# Designing a minibinder against a cupin domain-containing protein

The target is a cupin domain-containing protein from Alphaproteobacteria.

Target sequence: MIDGESRTSGIVLHKGPEGQSETGIWICTPGYWNCHVTRDEFCHFLTGRCTYTHERGDVIEIAPDTAAFFPQGWKGTCRVHETIRKIYMIR

Starting binder, 67 residues: DNKVIVVRLLGVNSKEVEKDPRMIRLYHHLFPVILRLAERDIEIKYVEMRKDGLYVYLEGDIIILIN

Predicted structure:
């Protein structure tokens, strides 16, 4: 977390064999974060709003009912504007 | 190339989808489909969740059903 008093919580819903995959719910209140995606990640953003900015400058605006796939190795920041609740799946 | 792929999901009830026993299976199958389409530079218009599965809408009015 870079700035703010953002809070996170999560619940794991499913894990694949030997931790090869994980699906869960992640909640994050407003704040500003460094992001380093270390495994390919699928996200379905249920509620909330945030802005992802790639380290090279590309901007992705997230709104409710957006699905996003982040490739392993993606680096950037995330500014959470409204508390995010998302389904995530990493592999 | 290190691009994020963004897709709109329609027909989703946010309170019910996280409790839907089919969600993990459907998203697990959707994940590789998105990757395969991106590798071929095929644009996804949106994805719609219906009672019988996920409908992936592509350019040219092509639809893929994930069930």

All structures and binding outcomes here are computer predictions, not measurements.

## Helix 2 and the N-terminal segment

The starting binder is the template, the best design so far, on which each candidate is built. Its Tyr27, in helix 2, packs against the target's Phe42, His44 and Ile87 and hydrogen-bonds to His44. Is predicted binding enhanced by the mutation Tyr27Asp?

No, it is greatly diminished, and no reliable bound structure emerges. A short, charged side chain probably cannot cover this largely nonpolar patch.

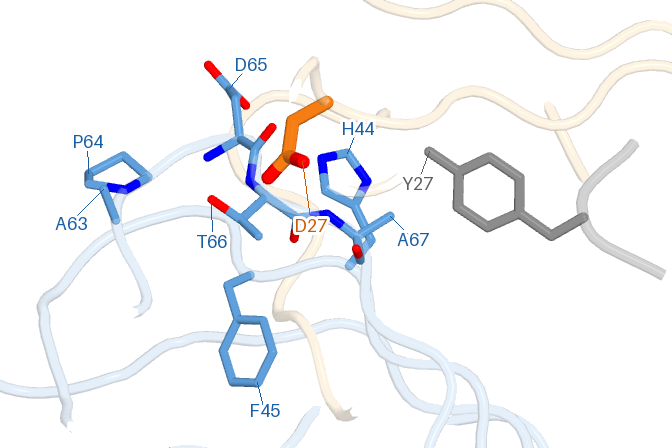
Tyr27Asp laid onto the template's pose, with target His44 and Asp65 among the residues drawn; the old side chain is gray, the new one orange and the target's residues blue. Dashes in these pictures mark polar contacts in a single prediction; the text follows the consensus of the predictions, so the two can differ.

Is Tyr27Met, which puts a flexible nonpolar chain against target Phe42, His44 and Ile87, a stronger or weaker predicted binder than the template?

Much weaker. Methionine touches Phe42, His44 and Met89 but loses Ile87 and the hydrogen bond. The binder's Ser14 and Val17 gain contacts while Val12 loses one. Nonpolar packing alone seems insufficient here.

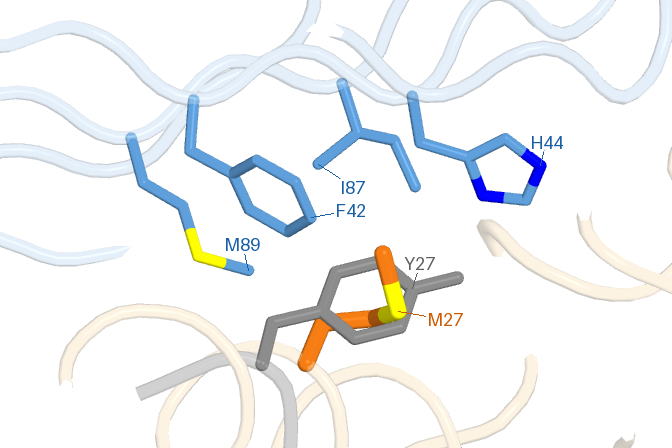
Tyr27Met with target Phe42, His44, Ile87 and Met89.

The binder's Arg8, in strand 1, only grazes target Asp65. Would you expect Arg8His to make a better binder?

No, it is predicted to be poorer. Histidine brushes Pro64 and Asp65, and binder Ile24 picks up target Thr23. Losing a positive charge near Asp65 may be the cost.

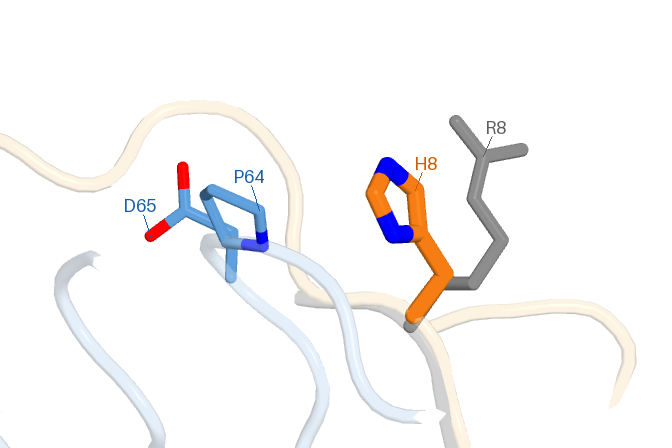
Arg8His with target Pro64 and Asp65.

Leu30, in the binder's helix 2, rests on target Phe42. Gain, loss or no change from Leu30Gly?

A large predicted loss, with no dependable pose. Glycine removes the side chain that covers Phe42 and tends to destabilize helices; either could be responsible.

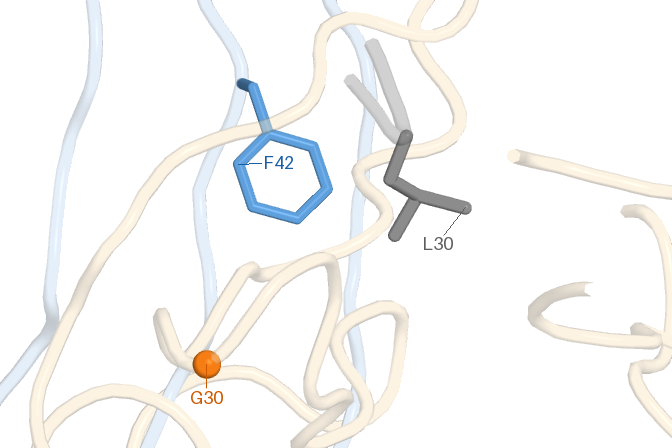
Leu30Gly laid onto the template's pose, with target Phe42.

Asn2, in the binder's N-terminal loop, hydrogen-bonds to the backbone of target Gly73. Does Asn2Leu compromise predicted binding?

No, it roughly matches the template. Leucine trades the hydrogen bond for packing on Pro71, and binder Ser14 gains a backbone hydrogen bond with target Arg85. The loop's end appears tolerant, and the template keeps Asn2.

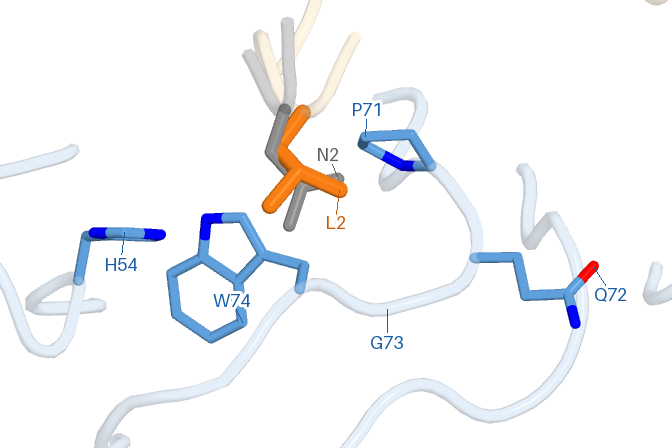
Asn2Leu with target Pro71, Gln72, Gly73 and Trp74.

Arg8Ile replaces the binder arginine that skims target Asp65. Would passing over this candidate mean missing a better binder?

No, predicted binding declines. Isoleucine makes no lasting target contact, although binder Glu18 and Ile24 gain packing. As with histidine, the missing charge is a plausible cause.

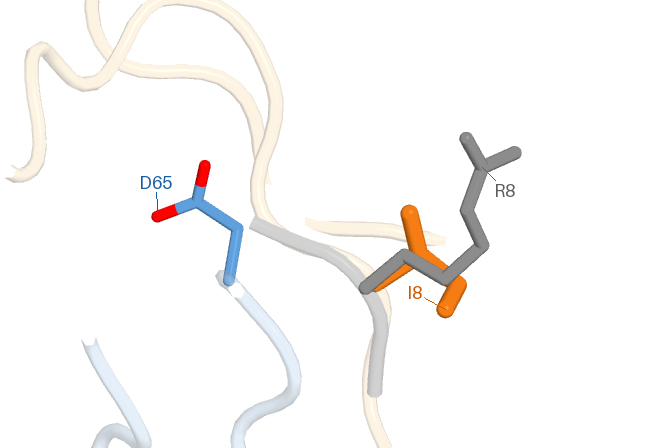
Arg8Ile with target Asp65.

Does Tyr27Glu, at the binder position facing target Phe42, His44 and Ile87, enhance predicted binding?

No, it diminishes it, though less severely than aspartate. Glutamate still touches and hydrogen-bonds to His44 but loses Phe42 and Ile87. The hydrogen bond apparently cannot stand in for the ring.

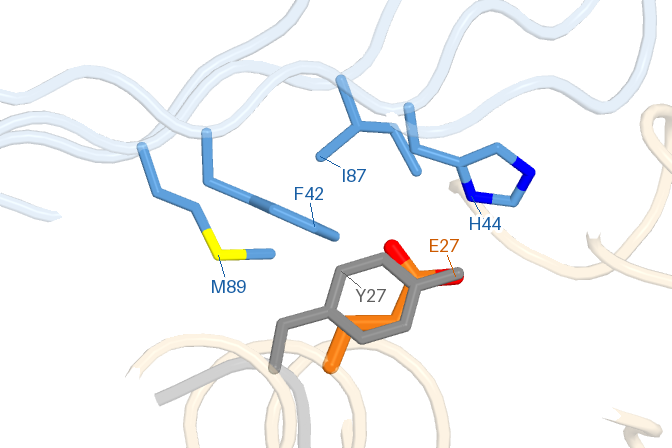
Tyr27Glu with target Phe42, His44, Ile87 and Met89.

Ile5, in the binder's strand 1, meets target Phe69 through both side-chain packing and a backbone hydrogen bond. Is Ile5Ala predicted to bind more strongly or more weakly?

Neither: it is about on par with the template, which keeps Ile5. Alanine loses the packing but retains the hydrogen bond, suggesting that strand pairing matters more here than the side chain.

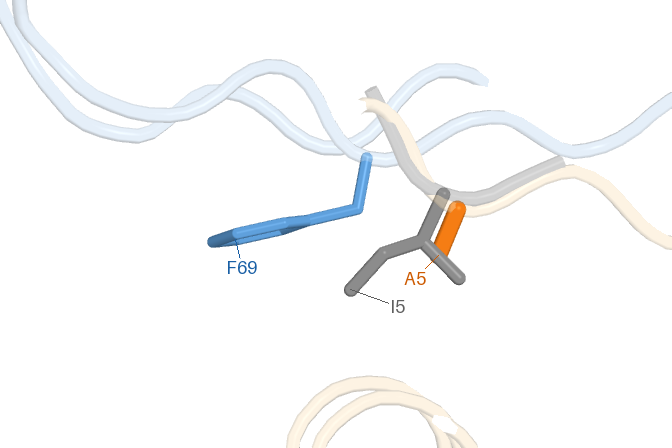
Ile5Ala with target Phe69.

## The target-facing side of helix 2

The binder's Phe31 lies against target Asp40, Glu41, Phe42, Phe69, Met89 and Arg91. Would you expect the Phe31Gln version to be a better binder?

Yes, it is predicted to be better, and it becomes the template. Glutamine keeps only Phe69 and Met89, while binder His28 gains a backbone hydrogen bond with target Arg91 and Ile24 packs on Thr23. A slimmer, polar side chain may suit a site bordered by charged residues. The Ile24 contact is unlikely to be the explanation, since both Arg8 candidates have it too.

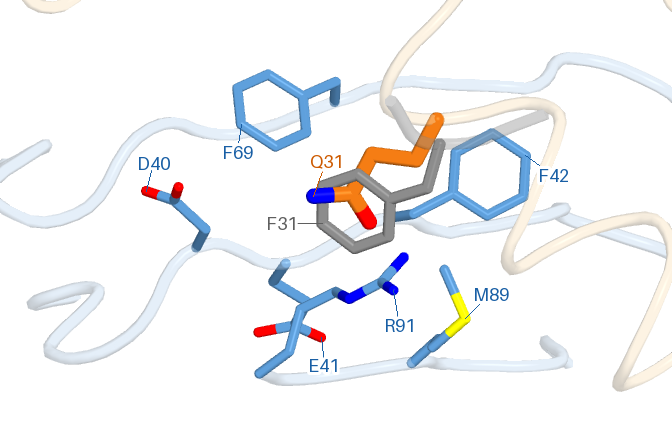
Phe31Gln with target Asp40, Glu41, Phe42, Phe69, Met89 and Arg91.

In this template, binder Tyr27 still packs on target Phe42, His44 and Ile87 and hydrogen-bonds to His44. Gain, loss or no change from Tyr27Leu?

A predicted loss. Leucine reaches only Met89. Binder Ile34 gains Phe42, but Ile24 loses target His14 and Thr23, and His28 loses its bond to Arg91, so the helix may sit differently. The contacts do not explain why leucine costs less than methionine did.

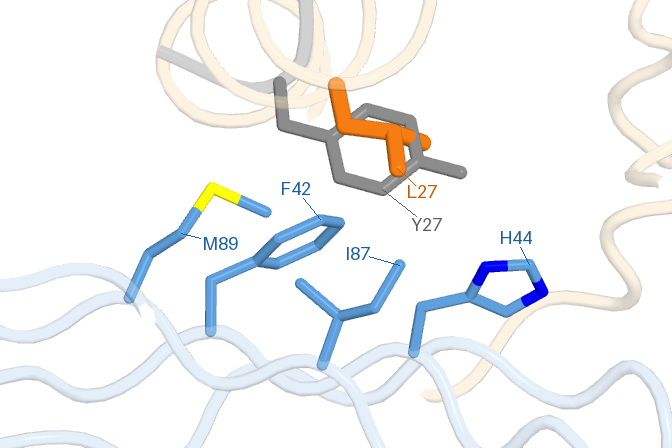
Tyr27Leu with target Phe42, His44, Ile87 and Met89.

Tyr27Trp offers target Phe42, His44 and Ile87 a larger aromatic ring. Does it compromise predicted binding?

Yes, severely. Tryptophan keeps that packing and adds Met89, but the hydrogen bond to His44 disappears, as does binder Ile24's contact with target His14. The site seems to need tyrosine's particular shape and hydroxyl, beyond aromatic surface alone.

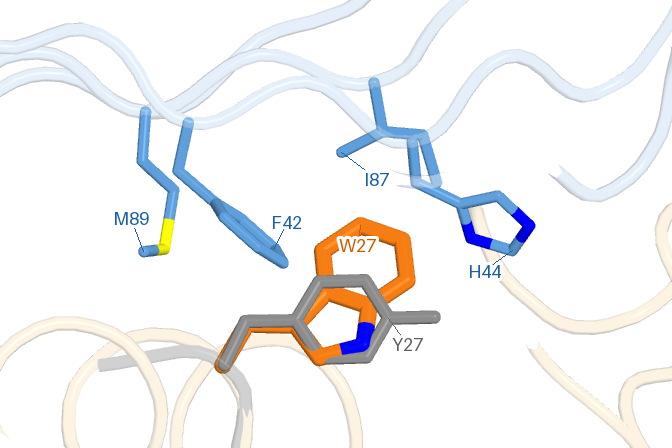
Tyr27Trp with target Phe42, His44, Ile87 and Met89.

Tyr27Arg presents a long, positive side chain to the same target residues. Would skipping it mean missing a better binder?

No, predicted binding falls sharply and the complex cannot be placed with confidence. Burying a charge among Phe42, His44 and Ile87 is probably costly.

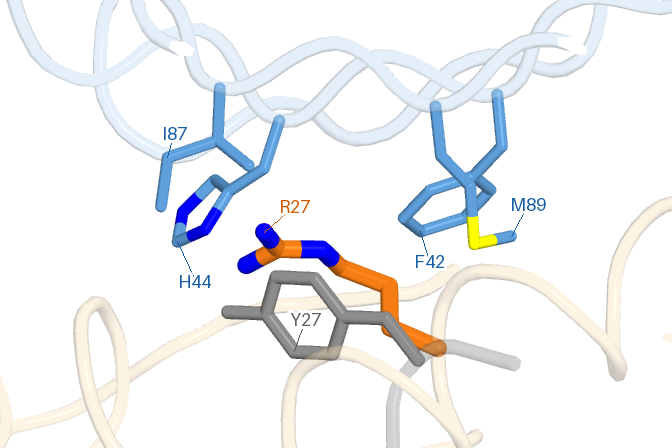
Tyr27Arg laid onto the template's pose, with target Phe42, His44, Ile87 and Met89.

## Strand 1 and the neighboring helices

Leu9, in the binder's strand 1, packs on target His44 and Ala67 and pairs backbone to backbone with Asp65. Is predicted binding enhanced by Leu9Ile?

Yes, it is enhanced, and this candidate becomes the template, carrying Gln31 with it. Isoleucine keeps those contacts and adds packing on Phe42 and a backbone hydrogen bond with His44. Binder Arg8 now forms a salt bridge with Asp65, and Ile34 packs on Phe42. Beta-branched residues favor strands, so isoleucine may seat this segment more snugly.

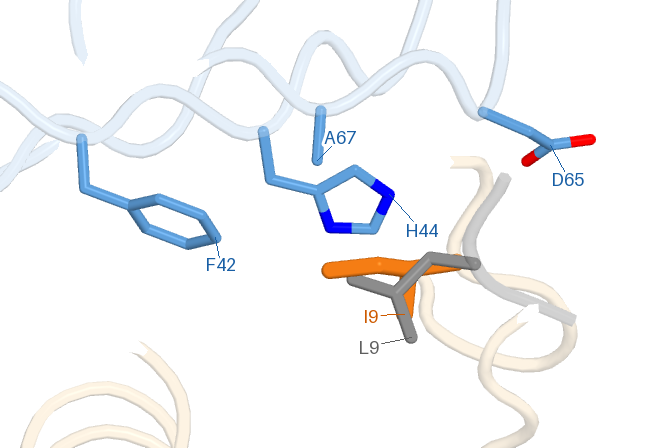
Leu9Ile with target Phe42, His44, Asp65 and Ala67.

Binder Gln31 now touches target Phe42, Phe69 and Met89. Is the reversion Gln31Phe a stronger or weaker predicted binder than the template?

Weaker. Phenylalanine touches the same residues, so the contacts do not explain the difference. Still, glutamine is favored with either leucine or isoleucine at position 9, and it stays.

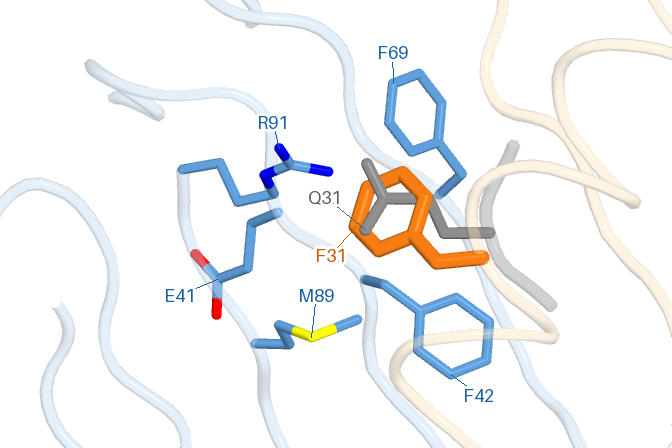
Gln31Phe with target Glu41, Phe42, Phe69, Met89 and Arg91.

Binder Tyr27 now packs on target Met89 as well as Phe42, His44 and Ile87, and keeps its hydrogen bond to His44. Does Tyr27Asp make a better binder in this setting?

No, it is predicted to be far poorer, again without a trustworthy pose. The mutations at positions 9 and 31 do not appear to relieve the dependence on tyrosine.

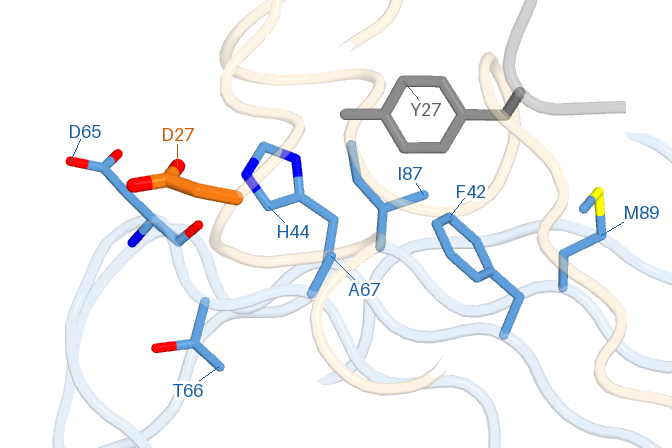
Tyr27Asp laid onto the template's pose, with target Phe42, His44, Ile87 and Met89.

Val7, in the binder's strand 1, forms a backbone hydrogen bond with target Ala67. Gain, loss or no change from Val7Ala?

A large predicted loss. The hydrogen bond survives, but binder Ile9 loses target Phe42, which hardly accounts for so large a drop. Valine may support the strand or the binder's own core.

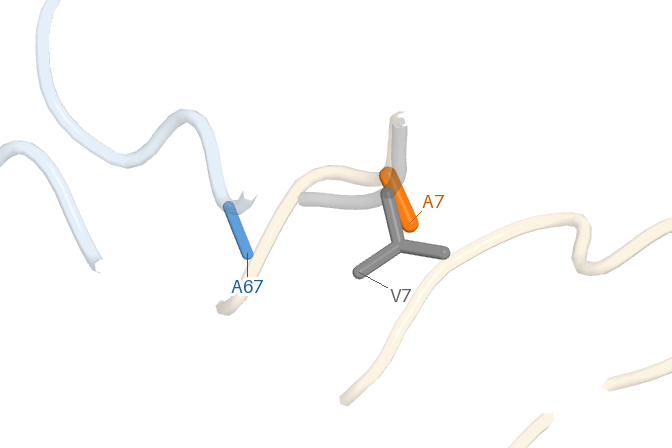
Val7Ala with target Ala67.

Glu18, in the binder's helix 1, forms a salt bridge with target Arg85. Does Glu18Asp compromise predicted binding?

No, it about matches the template, which keeps Glu18. Aspartate preserves the salt bridge and adds packing on Leu13 and Ile25, so either acid seems to serve. Binder Ile9 loses Phe42 here too, further evidence that this contact alone does not explain Val7Ala.

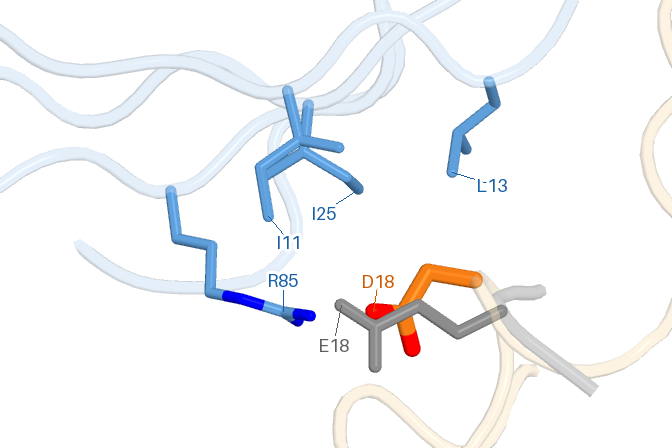
Glu18Asp with target Ile11, Leu13, Ile25 and Arg85.

## The complete interface

The best design carries Leu9Ile and Phe31Gln. It is predicted to bind far better than the starting binder, and its interface is modelled with confidence.

Final binder: DNKVIVVRILGVNSKEVEKDPRMIRLYHHLQPVILRLAERDIEIKYVEMRKDGLYVYLEGDIIILIN

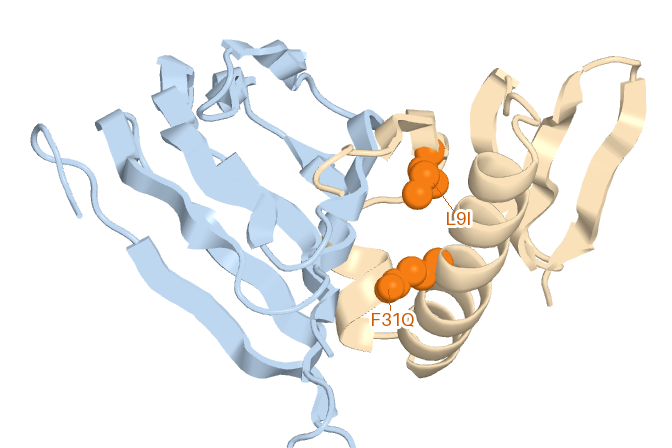
The final complex, with the target pale blue, the binder pale orange and the side chains at positions 9 and 31 as orange spheres.

Against this target, the predictions favor a binder that covers the patch formed by Phe42, His44, Ile87 and Met89. Binder position 27 calls for tyrosine, which combines ring packing with a hydrogen bond to His44; the charged, aliphatic and larger aromatic replacements all fare worse. Nearby, position 30 favors leucine over glycine against target Phe42, and position 31 favors glutamine over phenylalanine.

The predictions also favor a strand paired with target Asp65, Ala67 and Phe69, with beta-branched Val7 and Ile9 and a positive Arg8 near Asp65. Alanine at binder position 7 and histidine or isoleucine at position 8 are best avoided. There is more latitude at positions 2 and 5, and either acid at position 18 can meet target Arg85. Extra contacts alone do not signal stronger predicted binding: the shape and polarity of each side chain appear to matter more.